The target was an HTH Mu-type domain-containing protein from Pseudomonadota, or possibly one domain of it. Its site consisted mostly of loops, with a largely hydrophobic stretch that also carried a glutamate, together with the C-terminal tail.

Target sequence: MLILVSGEGPTDMGQCCGESPTGDAAFTPGPMAWLVDQIAEASEGYSFLALELMCCVSEQTLSRRSKELRPPSLPGRKRGKETAYYFRNARALAVTAGELAATSSQSVVAVLFRDSDGTQSAGRGDWQAKWDSMIKGFDYEHFATGVPMIPKPKSEAWLLCALKTAQPYQHCEALEFESGNDNAPRSLKAQLTEALNERPNAAGLAELVRSGTVDASQIEMPSFSAFKVRLEGCLRPLQNDVSL

Starting minibinder, 72 residues: MGELLQIMAKSDSPRRIKTAAENLFRLIDKHGRSGDEGAREQARQAVRTVLDHDRVRSNFSEEQLAFMKTFL

Folding the sequences together gives this model.
């Protein structure tokens, strides 16, 4: 079984360089990839990153591939700017995961990361609409093991649950109501810088998750719980064969 | 456990094989000591698979193999 990951930048899923979704060389795992690995290790009993069982594909590659896909059969159905990315890239990731499964002769679980506050436009029920659009994108390609990874409002909220100085892991649901605006005086990035006593960087954040300082088993927030439950559900049906 | 066995049988990476062997030994111990009969049967089947494949077996010490055989 392989895990295929994609989405945003080095401080999120990581840096993915190369044209192939195979784990060949160009994946520098970010803090979000290490969160996926912690949950997968708790379920499967081993680290997927340590065994080179986690592969990546860049958002640039997904964007290019999404343009090669057939349009949906309901072209008159309205999609807002805020959800079109989630549906389109979930379709592209599902196709990429299907090709990886065929070439590797292995089952694939695919994880698509995107912050829910990735646009400047406001919308009602934004997080749920974004989640549903990813699920619909996977379902459109008949891909059963696709996992939305959508922090509300941003990945910094998930990290800050564990890293905040006062009452770590407690009352983390309140962080989902923080502004996703990086320019705000009390931005999530500013709060994270304060908690770390330094400006966060991709390697430092990844190490905090890899080491277990950020512990996925202790994070209780609605957006994280939805991701974790979905990932665990996709992993469990693929267990139990010990024959060669 | 099945993925670990596949890596040990098929990988060209000594590092991946070593990591897979370490995890497989730990999981055999964990499952073999489980209160769940299904988990214990998986450990027994994994031990039989290790013993039946020379390439897989060669990654374990005689002490480790003797320990794994206690679950059969």
């Amino acid at each position: 079984m392989l895990i295929l990951v994609s989405g945003e930048g080095p401080t999120d899923m990581g840096q993915c360089c190369g044209e192939s979704p195979t784990g060949d060389a160009a994946f520098t795992p970010g803090p979000m990839a290490w969160l996926v690995d912690q949950i997968a290790e708790a379920s499967e009993g081993y680290s997927f990153l340590a065994l080179e069982l986690m592969c990546c594909v860049s958002e640039q590659t997904l964007s290019r591939r999404s343009k090669e896909l057939r349009p949906p059969s309901l072209p008159g159905r309205k999609r807002g700017k805020e959800t079109a990315y989630y549906f389109r890239n979930a379709r592209a990731l599902a196709v990429t995961a299907g090709e990886l499964a065929a070439t590797s002769s292995q089952s694939v679980v695919a994880v698509l990361f995107r912050d829910s506050d990735g646009t400047q436009s406001a919308g009602r029920g934004d997080w749920q609409a974004k989640w549903d659009s990813m699920i619909k994108g996977f379902d459109y390609e008949h891909f059963a093991t696709g996992v939305p990874m959508i922090p509300k409002p941003k990945s910094e909220a998930w990290l800050l649950c564990a890293l905040k100085t006062a009452q770590p892991y407690q009352h983390c649901e309140a962080l989902e109501f923080e502004s996703g605006n990086d320019n705000a005086p009390r931005s999530l990035k500013a709060q994270l810088t304060e908690a770390l006593n330094e400006r966060p960087n991709a390697a430092g954040l990844a190490e905090l998750v890899r080491s277990g300082t950020v512990d996925a088993s202790q994070i209780e927030m609605p957006s994280f719980s939805a991701f974790k439950v979905r990932l665990e559900g996709c992993l469990r049906p693929l267990q139990n064969d010990v024959s060669l | 456990m099945g993925e670990l066995l596949q890596i040990m049988a098929k990988s060209d990476s000594p590092r991946r094989i070593k990591t897979a062997a370490e995890n497989l030994f730990r999981l055999i111990d964990k499952h073999g000591r489980s209160g769940d009969e299904g988990a214990r049967e998986q450990a027994r089947q994994a031990v039989r698979t290790v013993l039946d494949h020379d390439r897989v077996r060669s990654n374990f010490s005689e002490e480790q193999l003797a320990f794994m055989k206690t679950f059969l």

The binder's first two helices lay against the target loop from Gly45 to Leu53, while its first and third helices met the target's tail around Val242 and Leu244. However plausible they seem, all structures and binding effects described here were computed, not measured. Each variant was built on, and compared with, the best design so far, called the baseline.

## Variant 1: positions 49 and 68

The binder received isoleucine in place of both Thr49 and Met68. Thr49, in helix 3, had hydrogen-bonded to the backbone of target Val242 and touched Leu244; Met68, in helix 5, had no lasting contact. What these changes did to predicted binding was leave it about as it was, and neither was kept.

Ile49 lay against target Val242, Ser243 and Leu244, while Ile68 stayed off the interface. Wider packing may have offset the lost hydrogen bond.

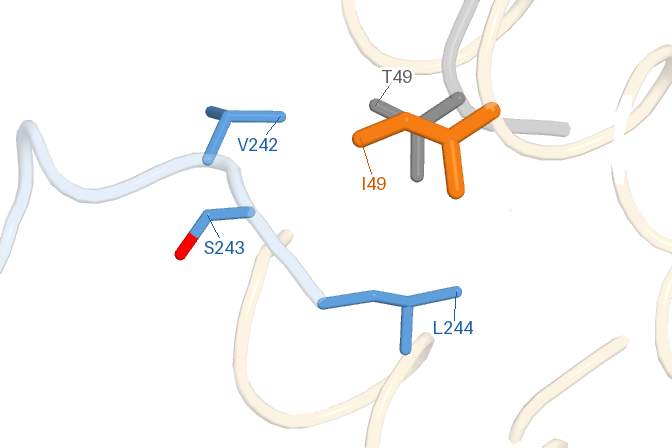
Isoleucine (orange) in place of Thr49 (gray), with target Val242, Ser243 and Leu244 (blue). Throughout, dashed lines are the polar contacts of just the one model drawn; the text counts only contacts that most of the models share.

## Variant 2: positions 3 and 60

Glutamine went in place of Glu3, and tyrosine in place of Phe60, a loop residue off the interface. From helix 1, Glu3 had touched target Tyr46 and Leu53 and hydrogen-bonded to target Gln106 and the target's Met1 backbone. With these changes, the binder's predicted hold tightened, and this became the baseline.

Gln3 kept those contacts except the Gln106 bond, and Tyr60 made no steady contact. Removing a charge beside hydrophobic residues may have helped, but neither change was tested alone.

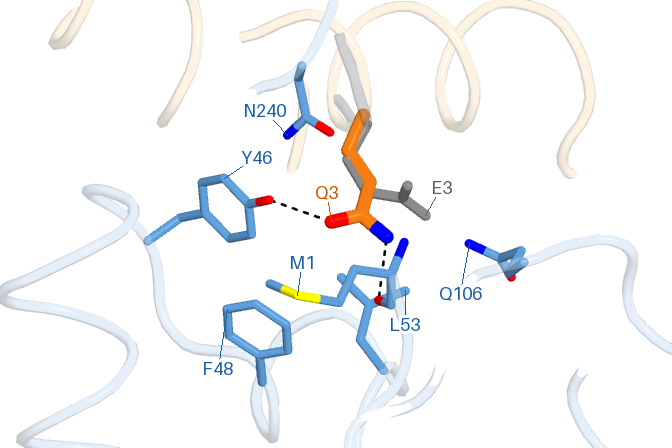
Glutamine in place of Glu3, with target Met1, Tyr46, Leu53 and Gln106.

## Variant 3: positions 27 and 56

This variant had arginine in place of Leu27, which rested on target Gly45 from helix 2, and phenylalanine in place of Val56, which grazed target Leu244 from helix 4. Following these changes, the binder was predicted to bind far more weakly, and the baseline stood.

No reliable pose emerged. A charge in a hydrophobic position, or a ring too bulky for valine's space, could have been responsible.

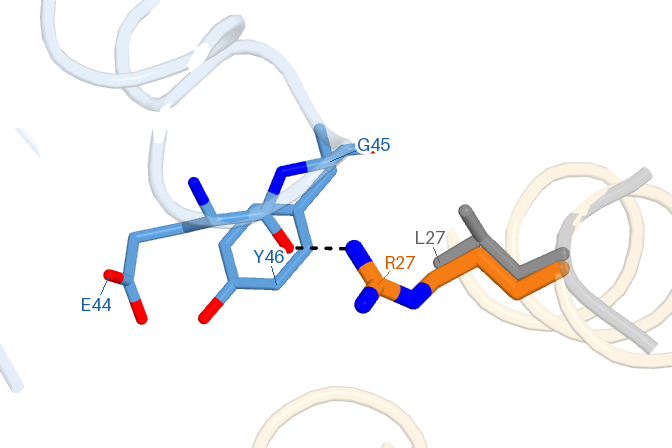
Arginine in place of Leu27, with target Glu44, Gly45 and Tyr46.

## Variant 4: positions 13 and 15

Next came arginine in place of Ser13 and isoleucine in place of Arg15. Ser13, in a loop, had brushed target Glu52; Arg15, in helix 2, had formed a salt bridge with it and hydrogen-bonded to the backbone of target Ala50. Upon these changes, the modelled complex formed far less readily, so both were dropped.

The binder could not be placed with confidence. Isoleucine cannot form a salt bridge, and an arginine two positions earlier apparently did not compensate.

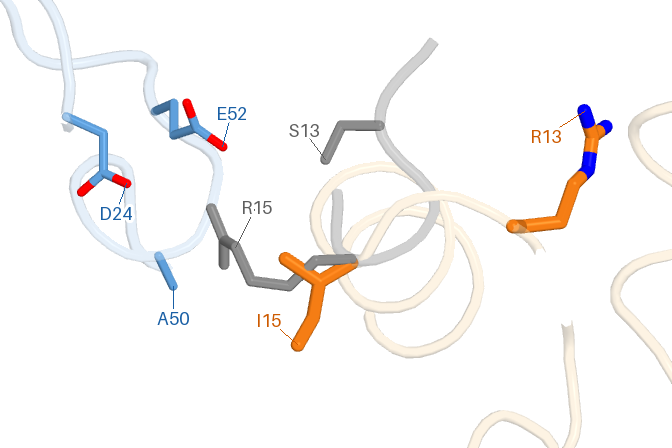
Arginine in place of Ser13 and isoleucine in place of Arg15, overlaid on the earlier pose beside target Ala50 and Glu52.

## Variant 5: positions 26 and 31

Helix 2 received lysine in place of Arg26, which hydrogen-bonded to the backbone of target Gly45, and phenylalanine in place of His31, which had no regular target partner. The effect on predicted binding was to weaken it greatly, and the baseline remained.

Neither new residue held on to the target. The Gly45 bond was gone, but this pairing could not show whether that loss mattered.

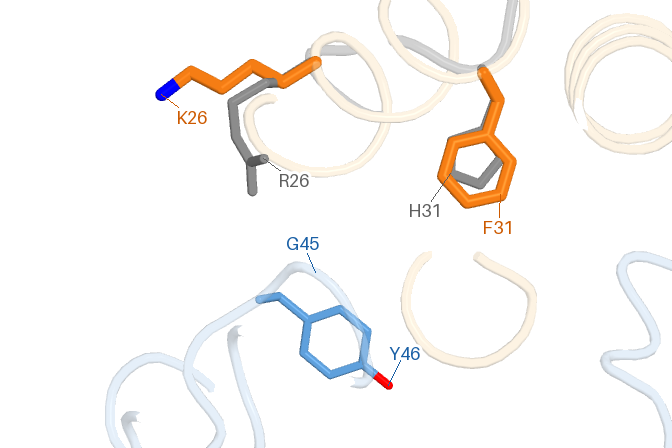
Lysine in place of Arg26 and phenylalanine in place of His31, with target Gly45 and Tyr46.

## Variant 6: positions 19 and 49

Isoleucine went in place of both Thr19, which touched target Leu51 from helix 2, and Thr49, which met target Val242 and Leu244. With these changes, the computed hold on the target tightened, and both were carried forward.

Ile19 covered target Ala50 and Leu51, and Ile49 again spanned the target's last three residues. Binder Met1 and Gln42 also settled against target Val242. Replacing hydroxyls with larger hydrocarbon groups plausibly suited these nonpolar surfaces.

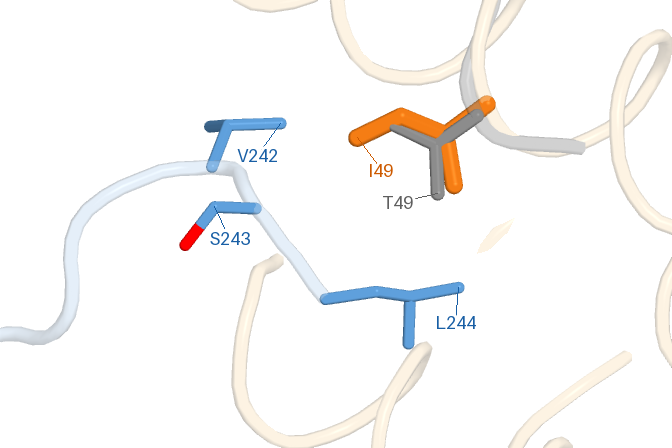
Isoleucine in place of Thr49, beside target Val242, Ser243 and Leu244.

## Variant 7: position 46

The only change was serine in place of Ala46, a helix 3 residue that just reached target Val242. Following it, the binder was expected to bind about as strongly as before, and alanine stayed.

Ser46 made the same glancing contact, although binder Met1 lost its packing on target Val242. This marginal position seemed to accept either small side chain.

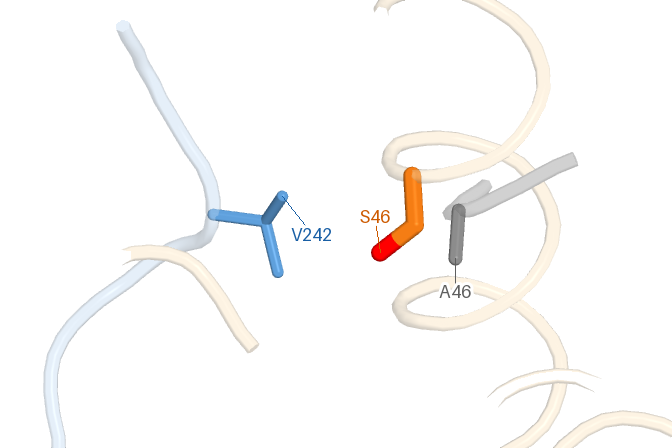
Serine in place of Ala46, with target Val242.

## Variant 8: positions 6 and 42

This variant carried leucine in place of Gln6, which skimmed target Ser243 and Leu244 from helix 1, and phenylalanine in place of Gln42, which leaned on target Val242 from helix 3. Upon these changes, the complex was predicted to form less readily, and neither was retained.

Leu6 only grazed target Leu244, and Phe42 hardly reached target Asn240 and Val242. Binder Met1 and Leu5 lost their packing on the tail. The added hydrophobic surface apparently found no snug fit.

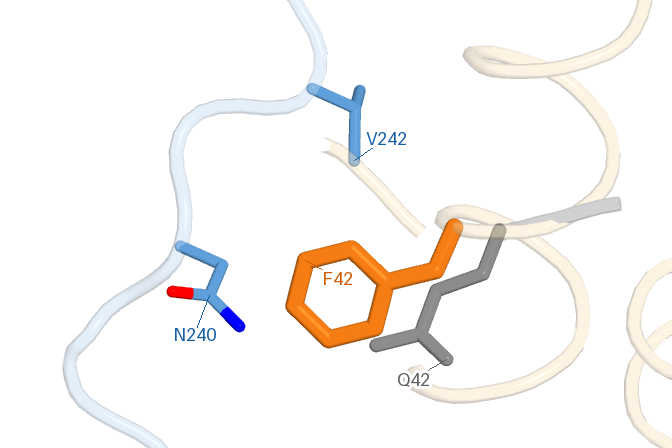
Phenylalanine in place of Gln42, with target Asn240 and Val242.

## Variant 9: positions 4 and 15

Lysine went in place of Leu4, which sat against target Tyr46 from helix 1, and glutamine in place of Arg15, the salt-bridge partner of target Glu52. What this did to computed binding was weaken it sharply, so the baseline stood.

There was no trustworthy pose. One change put a charge at a hydrophobic contact and the other removed half of an ion pair; either could have been costly.

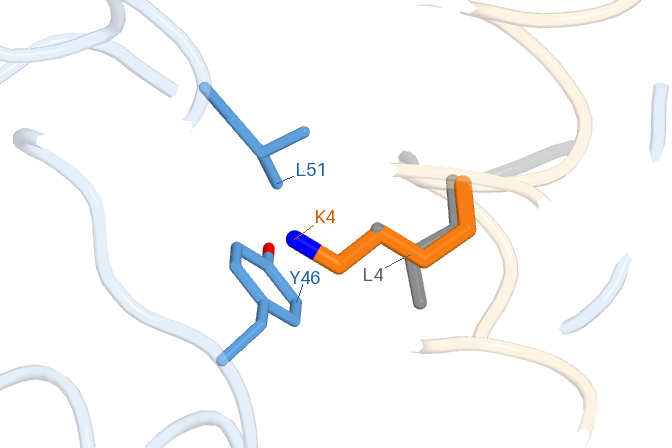
Lysine in place of Leu4, overlaid on the earlier pose with target Tyr46 and Leu51.

## Variant 10: position 26

Lysine in place of Arg26, the hydrogen-bond donor to target Gly45, was now tried alone. With this change, the predicted hold was essentially unchanged, and the baseline kept arginine.

Lys26 again made no lasting contact, so the bond appeared dispensable. That pointed to Phe31, alone or in combination, as the problem in variant 5, though the contacts did not explain why.

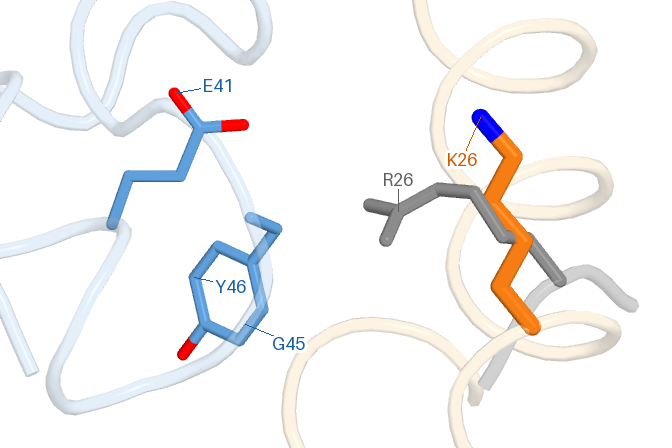
Lysine in place of Arg26, with target Glu41, Gly45 and Tyr46.

## Variant 11: position 49

Serine went in place of Ile49, which lay along target Val242, Ser243 and Leu244. Following this change, the modelled binder bound about as strongly as before, and isoleucine remained.

Ser49 only brushed those residues. Close packing here seemed to matter little, suggesting that Ile19 had supplied most of the gain in variant 6.

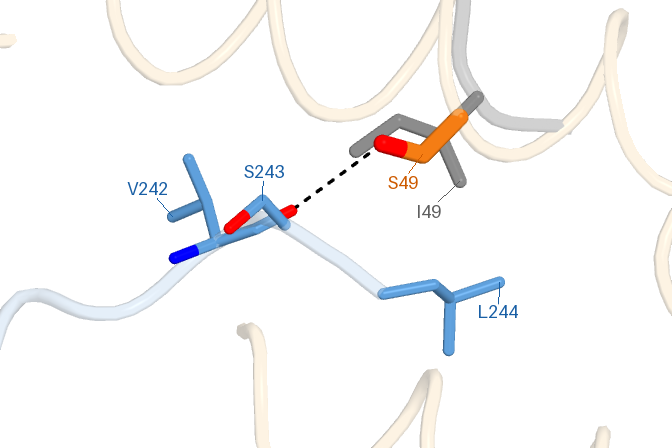
Serine in place of Ile49, with target Val242, Ser243 and Leu244.

## Variant 12: position 3

The change was tyrosine in place of Gln3. In this baseline, the glutamine touched target Tyr46 and Leu53 and hydrogen-bonded to the target's Tyr46, Gln106 and Met1 backbone. Upon this change, the computed complex formed far less readily, and it was discarded.

No dependable pose was found. A rigid ring probably could not fit where the slimmer glutamine or glutamate had made hydrogen bonds.

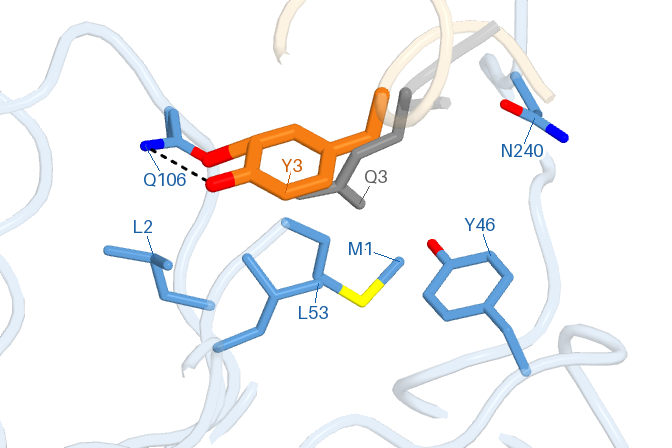
Tyrosine in place of Gln3, with target Met1, Tyr46, Leu53 and Gln106.

## Variant 13: positions 20 and 23

Helix 2 took phenylalanine in place of Ala20, which lightly touched target Leu51, and serine in place of Asn23, which rested on target Tyr46. Their effect on predicted binding was to weaken it severely, and neither was kept.

The binder's placement became uncertain. Phenylalanine may have crowded a small space, or serine may have been too short to reach target Tyr46.

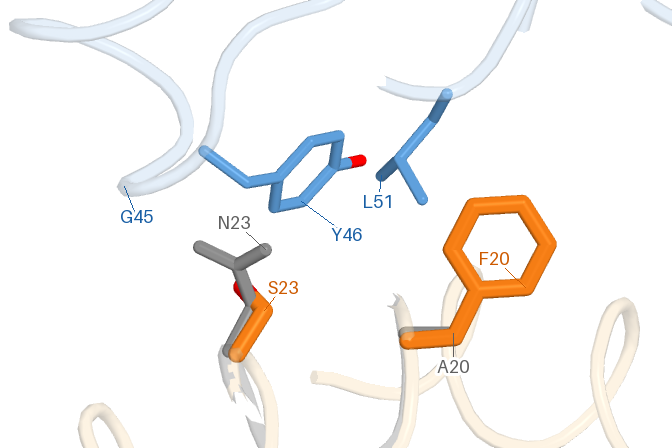
Phenylalanine in place of Ala20 and serine in place of Asn23, overlaid on the earlier pose with target Tyr46 and Leu51.

## Variant 14: position 16

Glutamate went in place of Arg16, a helix 2 residue that hydrogen-bonded to the backbone of target Leu51 and lay against Glu52. With this change, the modelled hold loosened greatly, so arginine stayed.

The binder adopted a different pose, with Glu16 scarcely touching target Leu51. Glutamate could not donate arginine's hydrogen bond and was probably repelled by target Glu52.

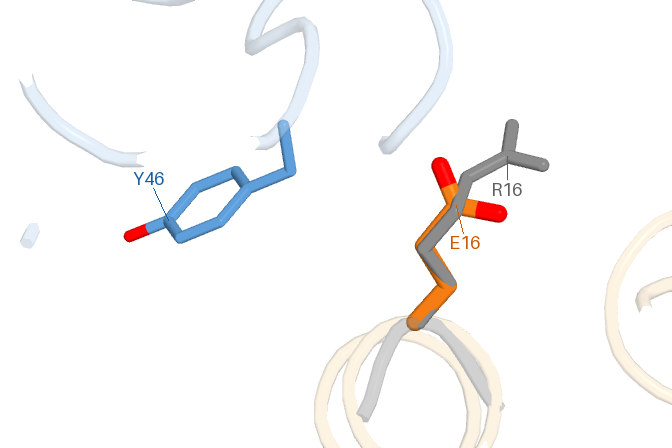
Glutamate in place of Arg16, with the old binder overlaid on the new pose near target Tyr46.

## Variant 15: positions 4 and 20

This variant had phenylalanine in place of Leu4, which contacted target Tyr46, and proline in place of Ala20, which grazed target Leu51. Following these changes, the binder was predicted to bind far more weakly, and both were dropped.

No convincing pose resulted. Proline lacks the backbone hydrogen that a helix needs and may have distorted helix 2, although the bulkier Phe4 could also have contributed.

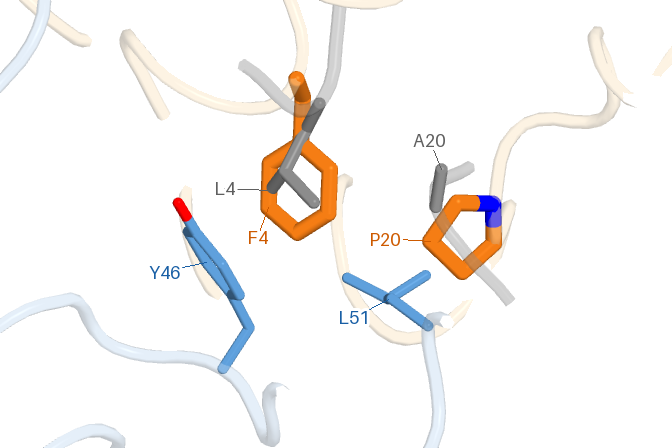
Phenylalanine in place of Leu4 and proline in place of Ala20, overlaid on the earlier pose with target Tyr46 and Leu51.

## Variant 16: position 23

Tyrosine went in place of Asn23, which rested on target Tyr46. Upon this change, the complex was predicted to form more readily, and the variant became the baseline.

Tyr23 kept that contact, extended onto target Ser47 and hydrogen-bonded to its backbone. The longer side chain likely suited this loop by offering both a ring for packing and a polar tip.

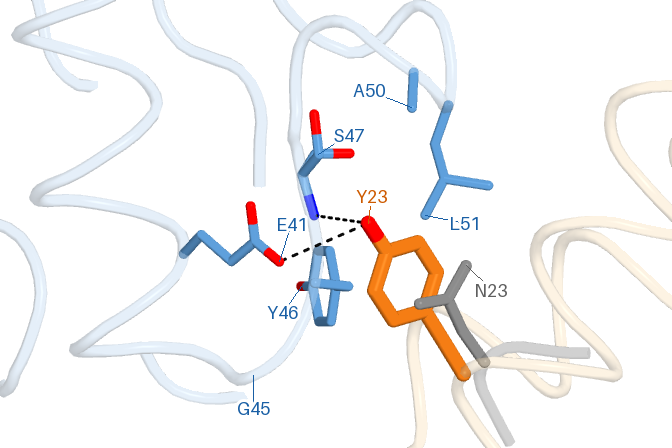
Tyrosine in place of Asn23, with target Tyr46, Ser47 and their neighbours.

## Variant 17: positions 4 and 16

The changes were methionine in place of Leu4, which touched target Tyr46, and alanine in place of Arg16, which engaged target Leu51 and Glu52. What they did to expected binding was weaken it greatly, and the baseline stood.

Met4 reached target Tyr46 and Leu51, Ala16 touched target Leu51, and binder Ser13 gained a hydrogen bond to target Glu52. However, the backbone bonds made by binder Arg15 and Arg16 disappeared, and binder Leu27 left target Gly45. Given variant 14, losing Arg16 seemed the likelier cause, though methionine was not tested alone.

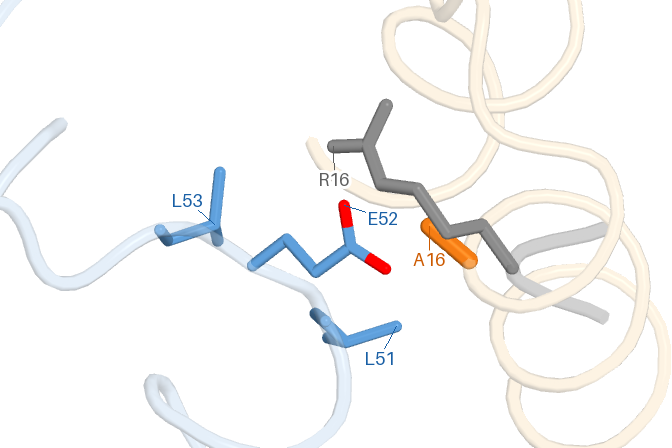
Alanine in place of Arg16, with target Leu51, Glu52 and Leu53.

## Variant 18: position 6

Asparagine went in place of Gln6, which skimmed target Ser243 and Leu244. With this change, the predicted hold stayed about the same, and glutamine was retained.

Asn6 made the same faint contacts, so shortening an amide at the interface's edge apparently mattered little.

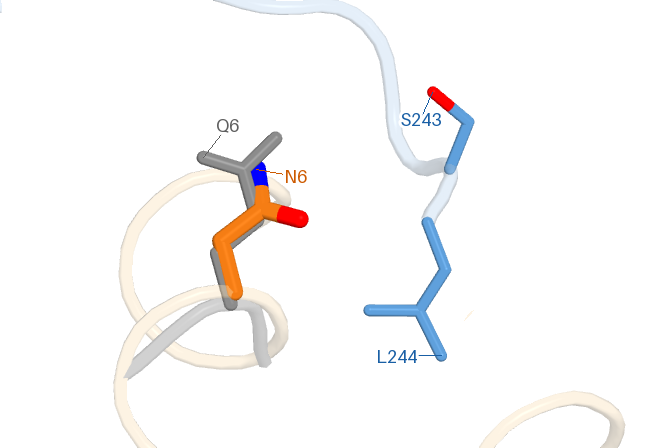
Asparagine in place of Gln6, with target Ser243 and Leu244.

## The resulting design

The best design was variant 16: MGQLLQIMAKSDSPRRIKIAAEYLFRLIDKHGRSGDEGAREQARQAVRIVLDHDRVRSNYSEEQLAFMKTFL

It carried glutamine in place of Glu3, isoleucine in place of Thr19 and Thr49, and tyrosine in place of Asn23 and Phe60. It was predicted to bind far better than the start, with a confidently modelled interface.

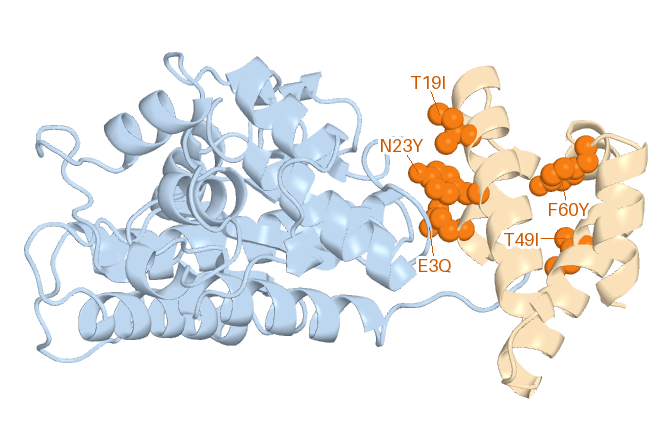
The final complex, with the target pale blue, the binder pale orange and side chains that differ from the start as orange spheres.

## What this target wanted

The predictions favored a close fit to the target loop from Gly45 to Leu53. On the binder, that meant arginines at 15 and 16 to meet target Glu52 and the nearby backbone, a hydrophobic side chain such as isoleucine at 19 against target Leu51, and tyrosine at 23 against target Tyr46 and Ser47. Binder position 3 suited a slim, hydrogen-bonding residue such as glutamine, with Leu4, Ile7 and Leu27 supplying hydrophobic packing. Contacts with the target's tail seemed more forgiving, as binder position 49 accepted isoleucine or serine.

The predictions argued most directly against a negative charge at binder position 16 and a bulky ring at 3. Less certainly, because the changes came in pairs, they disfavored removing Arg15 or Arg16, adding charge at 4 or 27, placing bulk or proline at 20, and introducing phenylalanine at 31, 42 or 56.